# Swapping residues in a nanobody against a Pseudomonas monooxygenase

The target is antibiotic biosynthesis monooxygenase from Pseudomonas.

Target sequence: MIIPSAYCSTDADQPETPTHFALLIDIEVAPAQQPDIAERLGRYLEQLRELFHQAPGYLGAELRASEDGRHLLGCVHWRSREDWETTWDCGATRSELFSDSLLRLGARSIHFDSFLVAERLA

Starting nanobody, numbered sequentially rather than by an antibody scheme: QVQLQESGGGLVQAGGSLRLSCAASRSLFDSISTNWYRQPPGMQRELVATIRFKGTTNYADSVKGRFTISRDRARNTVYLQMNSLKPEDTGVYYCNAIYFDPDEFSLTTYWGQGTQVTVSS

Predicted structure:
């Protein structure tokens, strides 16, 4: 099976990703705190990258800061939910412990989501 | 602060067995992963075996089928059972454990001091 030409020609404008699994965290912050929390979350995501870089199925992560200063969007990509669950247990305490820590840093709210990343859409 | 202490190393003839232990001052069942590394003489430290939070295990190709990682909740100890040992398994064996630290909002890795394993031919 070949997808190389579409893969090569559409890097920036039209994602040519097969279905994969993504974790999203949406963090509401005050604009004054966005840079500090972004730096802290960025460090955490880099630690995850170093931990998972050699793990099967880890595809990468990114962090986006909204222009109005009120949101940070973190996203971590895996080949499949199964690869994520095998490598990093999302068990009973992960989201509460993580969320409570972010709230103590000054975040106003935290929302987690997960997605199957669709193919590129026009 | 988490303390890890390895034990069970020693001198063994090729083909023999050893069991390494790593006792921890914090529950290893709360760790994201607990790992065994080894450092052969004059070489860089390399990952040997992993046990994850849910109990899933992974092994370096060079030890697969010969080494088994396990942990014991009551003793709060991770083990590395090493069978069919070869001279190339010689090195200092280290355990580590990785935890989420909510006070620092970070992952923290704690290392033991290591235990020497020498496999004679």
């Amino acid at each position: 099976m070949i997808i190389p030409s579409a893969y090569c020609s559409t890097d920036a404008d039209q994602p040519e990703t097969p279905t994969h699994f993504a974790l999203l965290i949406d963090i509401e912050v005050a604009p004054a705190q966005q840079p500090d929390i972004a730096e802290r979350l960025g460090r955490y995501l880099e630690q995850l990258r170093e931990l998972f870089h050699q793990a099967p199925g880890y595809l990468g992560a990114e962090l986006r800061a909204s222009e109005d200063g009120r949101h940070l969007l973190g996203c971590v990509h895996w080949r499949s939910r199964e690869d994520w669950e095998t490598t990093w247990d999302c068990g009973a305490t992960r989201s509460e412990l993580f969320s409570d820590s972010l709230l103590r840093l000054g975040a106003r709210s935290i929302h987690f989501d997960s997605f199957l990343v669709a193919e590129r859409l026009a | 602060q988490v303390q890890l202490q390895e034990s069970g190393g020693g001198l063994v003839q090729a083909g023999g067995s050893l069991r390494l232990s790593c006792a921890a001052s914090r529950s290893l069942f709360d760790s994201i992963s607990t790992n065994w590394y080894r450092q052969p003489p004059g070489m860089q430290r390399e990952l040997v075996a992993t046990i994850r939070f849910k109990g899933t295990t992974n092994y370096a190709d060079s030890v697969k089928g010969r080494f088994t990682i396990s942990r014991d909740r009551a003793r709060n100890t991770v083990y590395l059972q090493m069978n069919s040992l070869k001279p190339e398994d010689t090195g200092v064996y280290y355990c580590n454990a990785i935890y989420f630290d909510p006070d620092e909002f970070s992952l923290t890795t704690y290392w033991g001091q290591g235990t020497q394993v020498t496999v004679s031919s």

Every structure and outcome here is a computed prediction, not a measurement.

## The CDR3 loop and its neighbours

Do the binder's CDR3 swaps p.Ile98His and p.Glu104Trp help or harm binding?

Result: They harm predicted binding, so the starting nanobody remains the baseline, the best design so far. His98 rests more fully against target Leu51 than isoleucine does, while Trp104, like the glutamate, only grazes target Arg40. These contacts do not explain the loss.

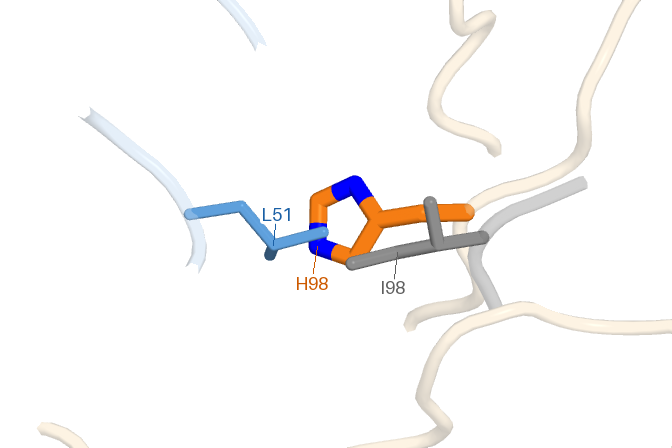
The p.Ile98His swap beside target Leu51, with the old side chain gray, the new one orange and the target blue. Dashes in these pictures mark polar contacts in a single prediction; the discussion ignores those that don't recur across predictions.

Which way do p.Pro102Ile, p.Asp103Ala, p.Ser106Met and p.Leu107Arg, all in CDR3, shift affinity?

Result: Downward; predicted affinity drops sharply, and the design has no reliable bound structure. In the baseline, the Pro102 backbone hydrogen-bonds to target Ser101 and Arg104, Asp103 forms a salt bridge with that arginine, and Leu107 lies against target Tyr44 and Gln47. Losing proline's rigidity, removing the salt bridge or replacing leucine with a charge could each contribute.

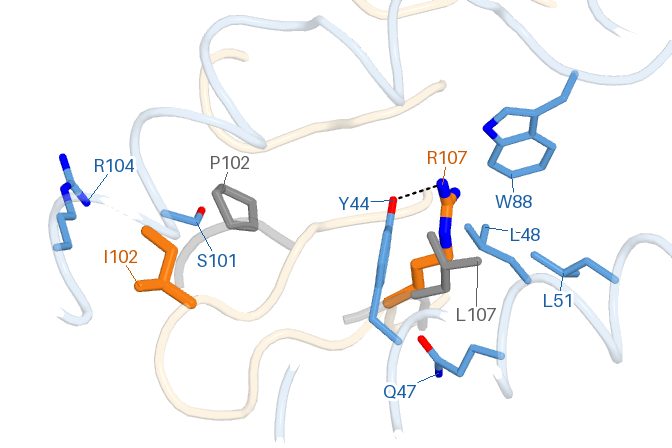
The p.Leu107Arg and p.Pro102Ile swaps, with target Tyr44, Gln47, Ser101 and Arg104.

Do p.Ile32Val in CDR1, p.Phe53Tyr in CDR2, and p.Phe105Met and p.Leu107Tyr in CDR3 reduce affinity?

Result: Yes, they reduce predicted affinity. Met105 keeps phenylalanine's partners, and Tyr107 adds a hydrogen bond to target Tyr44 and contact with target Leu48 and Leu51. However, Val32 makes no lasting contact, Phe100 leaves target Ser101, and Pro102 loses its bond to target Arg104. Local gains may come at the cost of fit elsewhere.

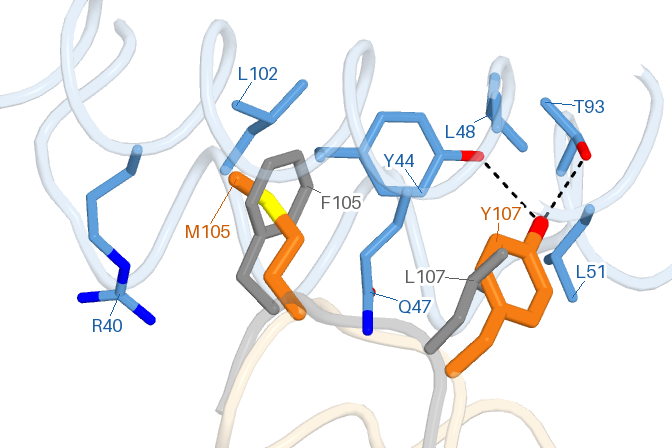
The p.Phe105Met and p.Leu107Tyr swaps, with target Arg40, Tyr44, Gln47 and Leu102.

Do p.Phe53Leu and p.Phe105Ile help or harm binding?

Result: They harm predicted binding, although Leu53 reaches target Arg94 and binder Glu104 gains a salt bridge to target Arg40. Phe105 sits among target Arg40, Leu41, Tyr44, Phe98, Leu102 and Leu105, a largely hydrophobic patch of helical residues. Ile105 touches target Ser101 but misses Arg40 and Leu41, suggesting that a shorter, branched side chain covers the patch less well.

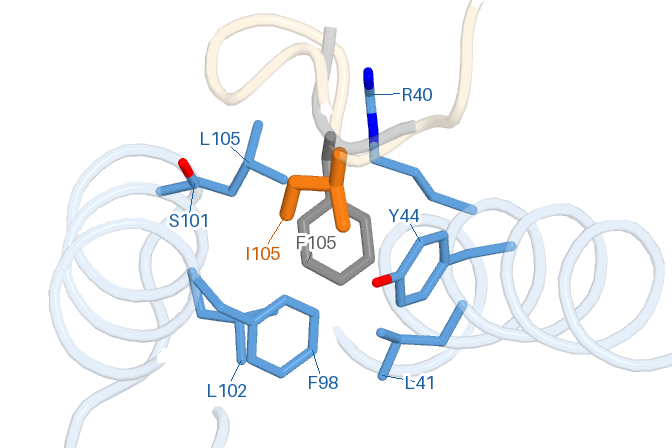
The p.Phe105Ile swap, with target Arg40, Leu41, Tyr44 and Phe98.

## CDR2 and the CDR3 phenylalanines

In which direction do the CDR2 swaps p.Phe53Gly and p.Thr56Leu move affinity?

Result: Upward; predicted affinity rises, and this design becomes the baseline. Phe53 only brushes target Asp89, whereas Gly53 forms a backbone-to-backbone hydrogen bond with target Thr87, and binder Lys54 gains one with target Thr86. Leu56 covers both threonines, where Thr56 reaches only target Thr86. Glycine may let the main chain approach while leucine adds packing, but neither swap is tested alone.

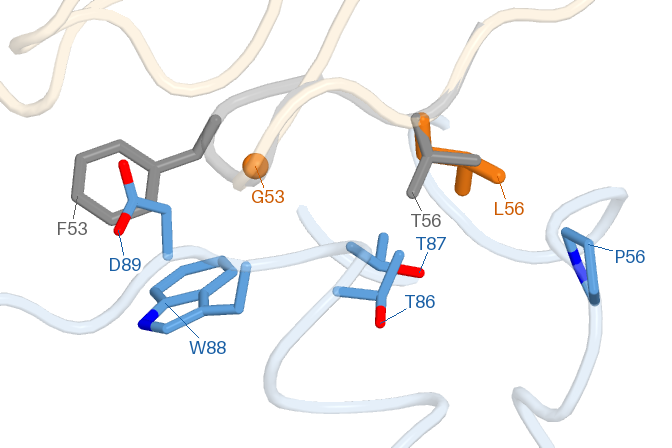
The p.Phe53Gly and p.Thr56Leu swaps near target Thr86 and Thr87, with the old binder laid onto the new pose.

Do p.Arg52Asn in CDR2 and p.Phe105Asp in CDR3 reduce affinity?

Result: Yes, predicted affinity falls greatly, and the binder cannot be placed with confidence. The baseline's Arg52 leans on target Thr87, and its Phe105 occupies the hydrophobic patch. Burying a charged aspartate there is probably costly, though the asparagine may share the blame.

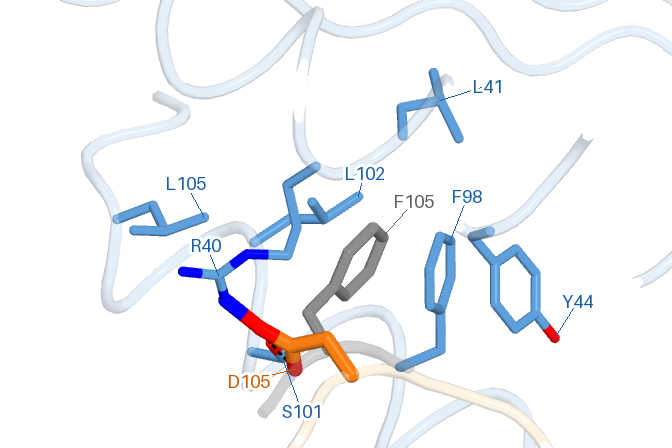
The p.Phe105Asp swap, with target Leu41, Tyr44, Phe98, Leu102 and Leu105.

Are p.Gly53Leu and the CDR3 swap p.Phe100Ile helpful or harmful?

Result: Very harmful to predicted binding. Phe100 nestles among target Tyr44, Leu97, Phe98 and Ser101, but Ile100 meets only target Arg94. Leu53 trades the backbone bond with target Thr87 for contact with target Asp89, and binder Lys54 loses its bond to target Thr86. Both loops appear to lose their seating.

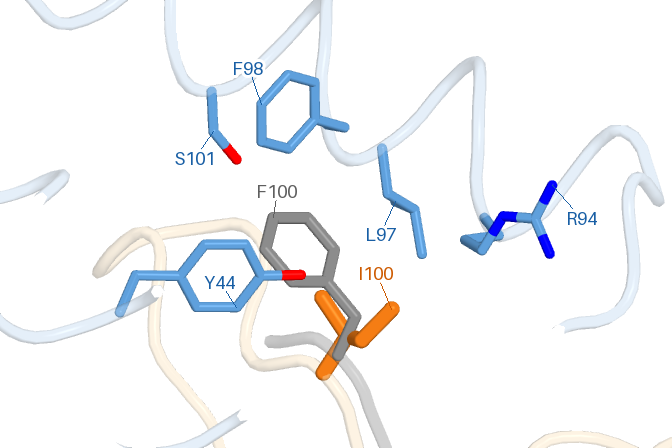
The p.Phe100Ile swap, with target Tyr44, Arg94, Leu97 and Phe98.

Which way do p.Arg52Tyr and p.Ser106Ala shift affinity?

Result: Neither way; predicted affinity is about the same, and the baseline stays. Tyr52 keeps arginine's contact with target Thr87 and adds target Phe52, but binder Lys54 loses its backbone bond to target Thr86, perhaps cancelling the gain. Ala106, like serine, only skims target Tyr44 and Gln47.

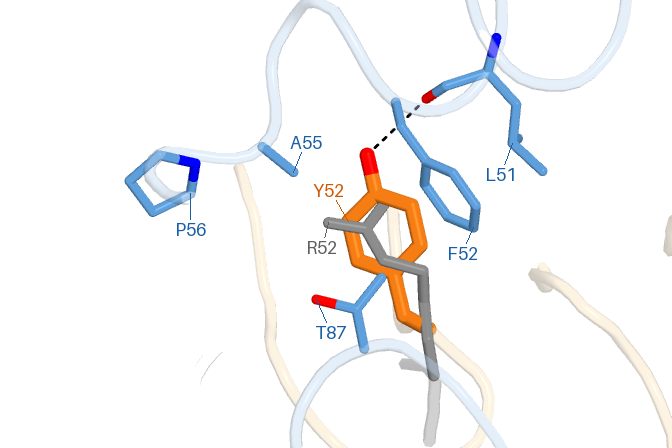
The p.Arg52Tyr swap, with target Leu51, Phe52 and Thr87.

Do p.Gly53Met and p.Phe100Met lower affinity?

Result: Yes, predicted affinity is far lower, with no dependable complex to inspect. As with leucine and isoleucine at these positions, the design gives up both the glycine bonded to target Thr87 and the ring beside target Tyr44 and Phe98. At least one probably matters greatly, but these paired swaps cannot say which.

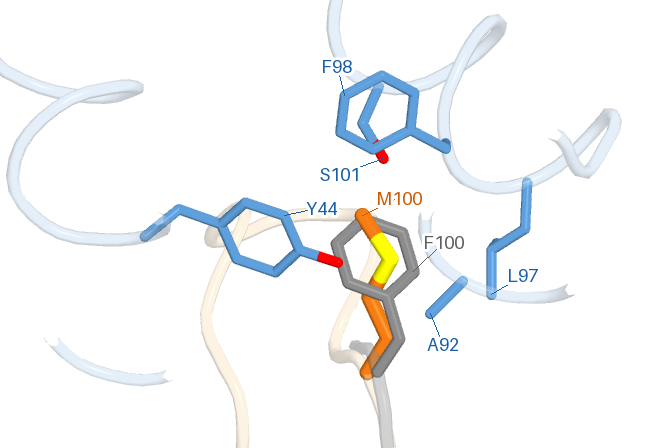
The p.Phe100Met swap, with target Tyr44, Leu97, Phe98 and Ser101.

Do p.Arg52Gln, p.Lys54Tyr, p.Leu56Thr and p.Asp103Gln help or harm binding?

Result: They harm predicted binding. Gln52 hydrogen-bonds to the backbone of target Thr87, and Tyr54 exchanges the bond to target Thr86 for contacts with target Asp89, Gly91 and Ala92. Meanwhile, Thr56 falls short of target Thr87, and neutral Gln103 cannot keep the salt bridge to target Arg104. The new contacts apparently do not repay these losses.

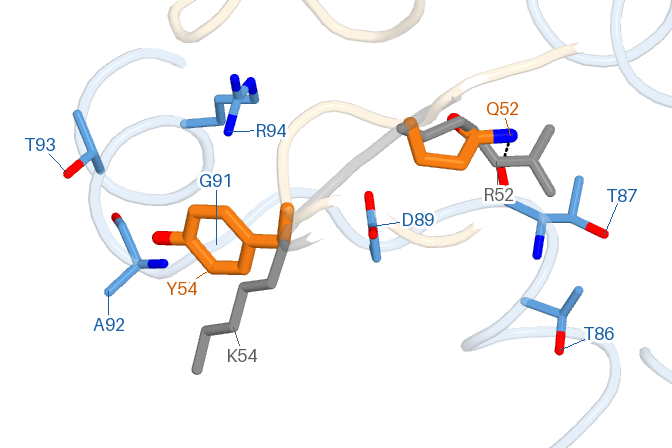
The p.Lys54Tyr and p.Arg52Gln swaps near target Thr87, Asp89 and Ala92, with the old binder laid onto the new pose.

## CDR1 and the adjoining loops

Where do p.Ser31Glu and p.Ile32Trp in CDR1, with p.Pro102Ser and p.Leu107Thr in CDR3, take affinity?

Result: Downward; predicted affinity drops steeply. Ile32 fits against target Leu51, Phe52 and Trp88, whereas Trp32 merely grazes target Arg94. Glu31 meets target Leu97 but loses serine's backbone bond to target Arg94. Ser102 loses the bond to target Arg104, though Thr107 adds one to target Gln47. The whole binder shifts, taking Leu56 off target Thr86 and Thr87. Tryptophan may be too bulky here, although the other swaps could also drive the shift.

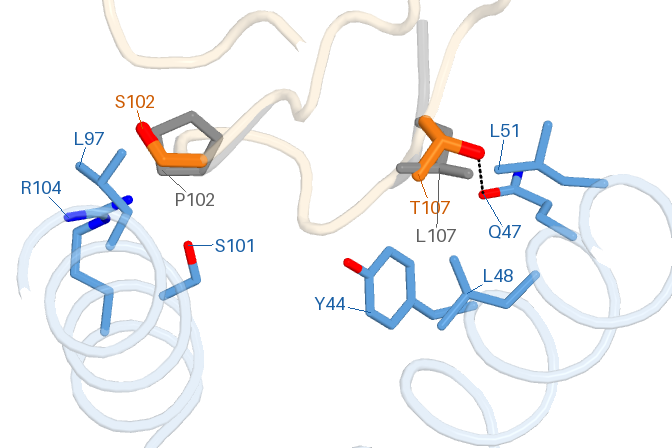
The p.Leu107Thr and p.Pro102Ser swaps, with target Tyr44, Gln47, Ser101 and Arg104.

Do p.Phe29Asp, p.Asp30Gln and p.Ile32Phe in CDR1, with p.Lys54Gly in CDR2, reduce affinity?

Result: No, they raise predicted affinity, and all four enter the baseline. Phe32 keeps target Leu51 and Trp88 and trades target Phe52 for Leu48 and Arg94. Gln30 rests on target Thr93 instead of bonding to Arg94, while binder position 29 stays peripheral. Gly54 bonds backbone to backbone with target Thr87, as binder Gly55 and Leu56 now do with target Thr86. A well-sized ring and a more pliable CDR2 may both contribute.

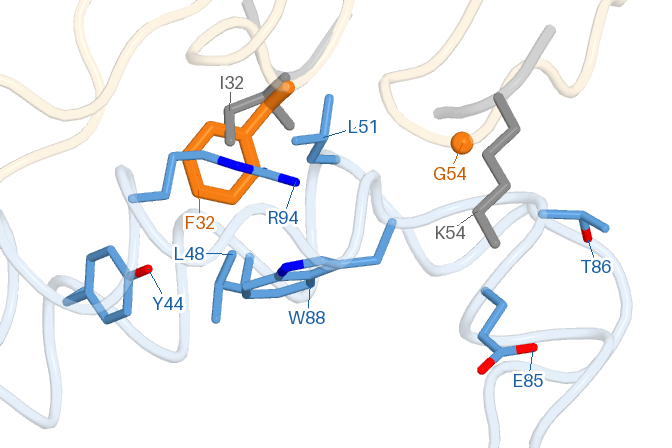
The p.Ile32Phe and p.Lys54Gly swaps, with target Leu48, Leu51, Thr86 and Trp88.

Do p.Phe32Leu and p.Leu107Tyr help or harm binding?

Result: They harm predicted binding. Leu32 touches target Leu51, Phe52 and Trp88 but lacks the ring's reach to target Leu48 and Arg94, a plausible cause. Tyr107 again adds a hydrogen bond to target Tyr44 and contact with target Leu51, and again the design does worse despite them.

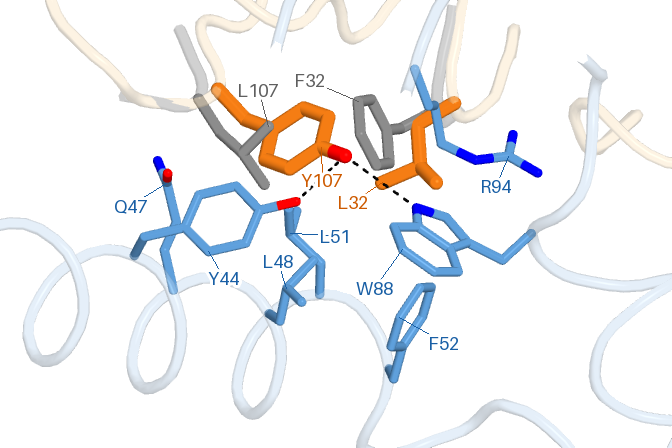
The p.Phe32Leu and p.Leu107Tyr swaps, with target Tyr44, Leu48, Leu51 and Trp88.

Which way do the CDR1 swaps p.Leu28Met, p.Asp29Ser and p.Ser31Arg, with p.Gly54Lys, shift affinity?

Result: Downward; predicted affinity falls a long way. These CDR1 positions have little or no target contact before or after. Lys54 gains a salt bridge to target Glu85 and moves the backbone bond from target Thr87 to Thr86. Binder Gly55 loses its own bond to target Thr86, and binder Arg52 lets go of target Leu51 and Thr87. The salt bridge seems a poor exchange for the glycine-rich loop's fit.

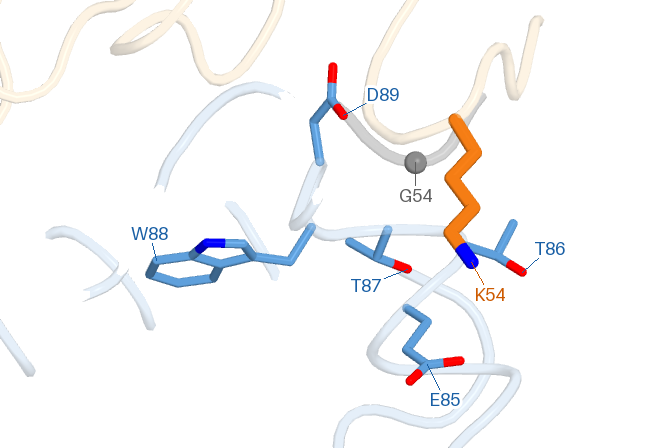
The p.Gly54Lys swap, with target Glu85, Thr86 and Thr87.

Do p.Arg26Gln and p.Ser33Arg in CDR1, with p.Phe105Val and p.Leu107Ala, weaken affinity?

Result: Yes, predicted affinity is much weaker, and no trustworthy bound arrangement emerges. The baseline's Arg26 and Ser33 only brush the target, whereas Phe105 and Leu107 cover the helical surface around target Tyr44. Shrinking both probably removes important packing, and arginine at binder position 33 might also crowd target Leu51.

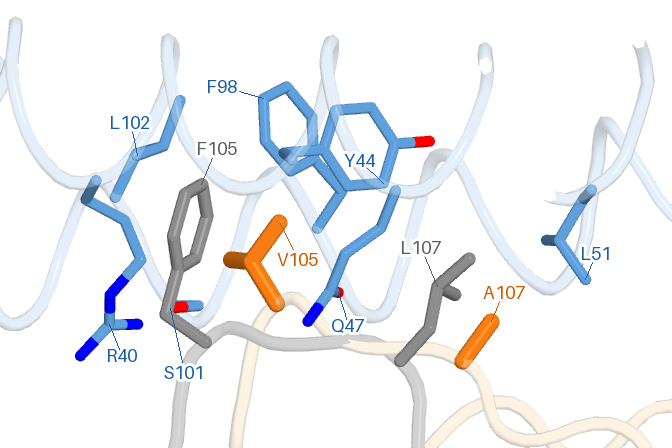
The p.Phe105Val and p.Leu107Ala swaps, with target Tyr44, Gln47, Phe98 and Leu102.

## Around target Thr86 and Thr87

Do p.Gly55Phe in CDR2 and p.Pro102Ala in CDR3 help or harm binding?

Result: They harm predicted binding. Ala102 keeps proline's backbone bonds and adds contact with target Leu97. Phe55 lies against target Thr86 instead of bonding to it, and binder Gly53 and Leu56 lose their backbone bonds too. This points toward CDR2, although losing proline's stiffness may also count.

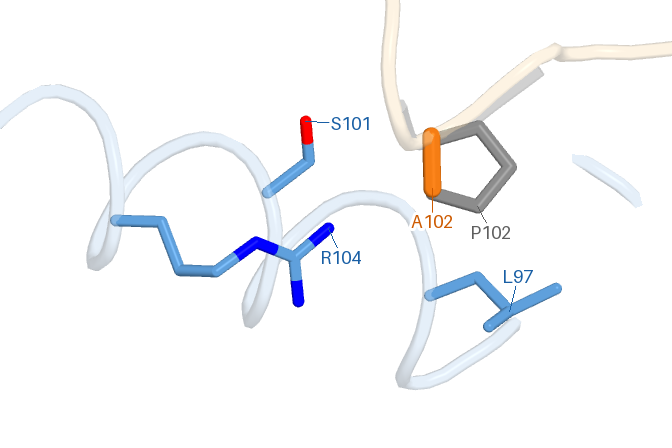
The p.Pro102Ala swap, with target Leu97, Ser101 and Arg104.

In which direction do p.Ser31Ala and p.Arg52Phe move affinity?

Result: Upward; predicted affinity rises, and both swaps are kept. Ala31, like serine, hardly reaches target Arg94. Binder Phe52 gives up arginine's hydrogen bond to the target Leu51 backbone and settles against target Leu51, Phe52, Ala55 and Thr87. Binder Leu56 leaves target Pro56 and regains target Thr87. A nonpolar ring plausibly suits this mostly hydrophobic surface. The earlier tyrosine design brings no gain, which could reflect its hydroxyl, its companion swap or its different baseline.

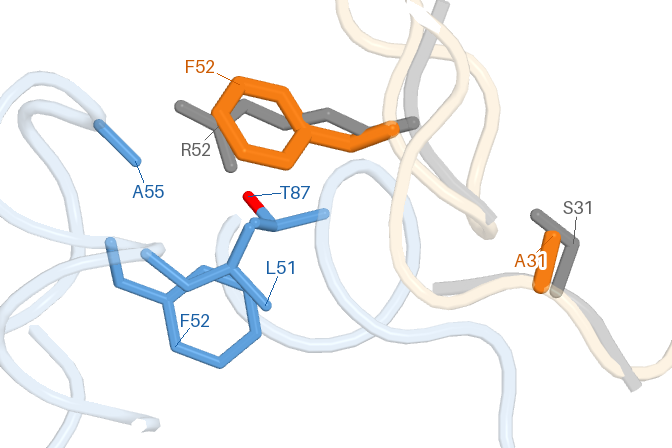
The p.Arg52Phe and p.Ser31Ala swaps, with target Leu51, Phe52, Ala55 and Thr87.

## The whole interface

The best design overall carries p.Phe29Asp, p.Asp30Gln, p.Ser31Ala, p.Ile32Phe, p.Arg52Phe, p.Phe53Gly, p.Lys54Gly and p.Thr56Leu. It is predicted to bind far better than the starting nanobody, with a confidently modelled interface.

Final sequence: QVQLQESGGGLVQAGGSLRLSCAASRSLDQAFSTNWYRQPPGMQRELVATIFGGGLTNYADSVKGRFTISRDRARNTVYLQMNSLKPEDTGVYYCNAIYFDPDEFSLTTYWGQGTQVTVSS

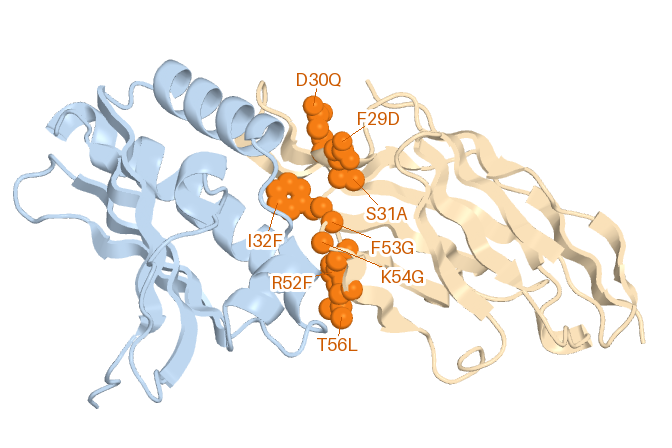
The final complex, with the target pale blue, the binder pale orange and side chains that differ from the start as orange spheres.

What does this target want from a binder?

The predictions favor hydrophobic side chains against the target's helices, although every design combines swaps, so individual roles are inferred. In CDR3, they favor keeping Phe100 and Phe105 around target Phe98, Leu107 beside target Tyr44 and Gln47, and Pro102 with its backbone bonds to target Ser101 and Arg104. Around target Leu51, they favor phenylalanine at binder positions 32 and 52. Along target Thr86 and Thr87, they favor backbone pairing, supplied by glycines at binder positions 53 to 55 and followed by Leu56.

The predictions argue against smaller or charged replacements for the CDR3 rings, tryptophan or a smaller aliphatic residue at binder position 32, and bulky side chains in the glycine run. They also disfavor gaining a salt bridge or hydrogen bond at the expense of the neighbouring backbone's fit.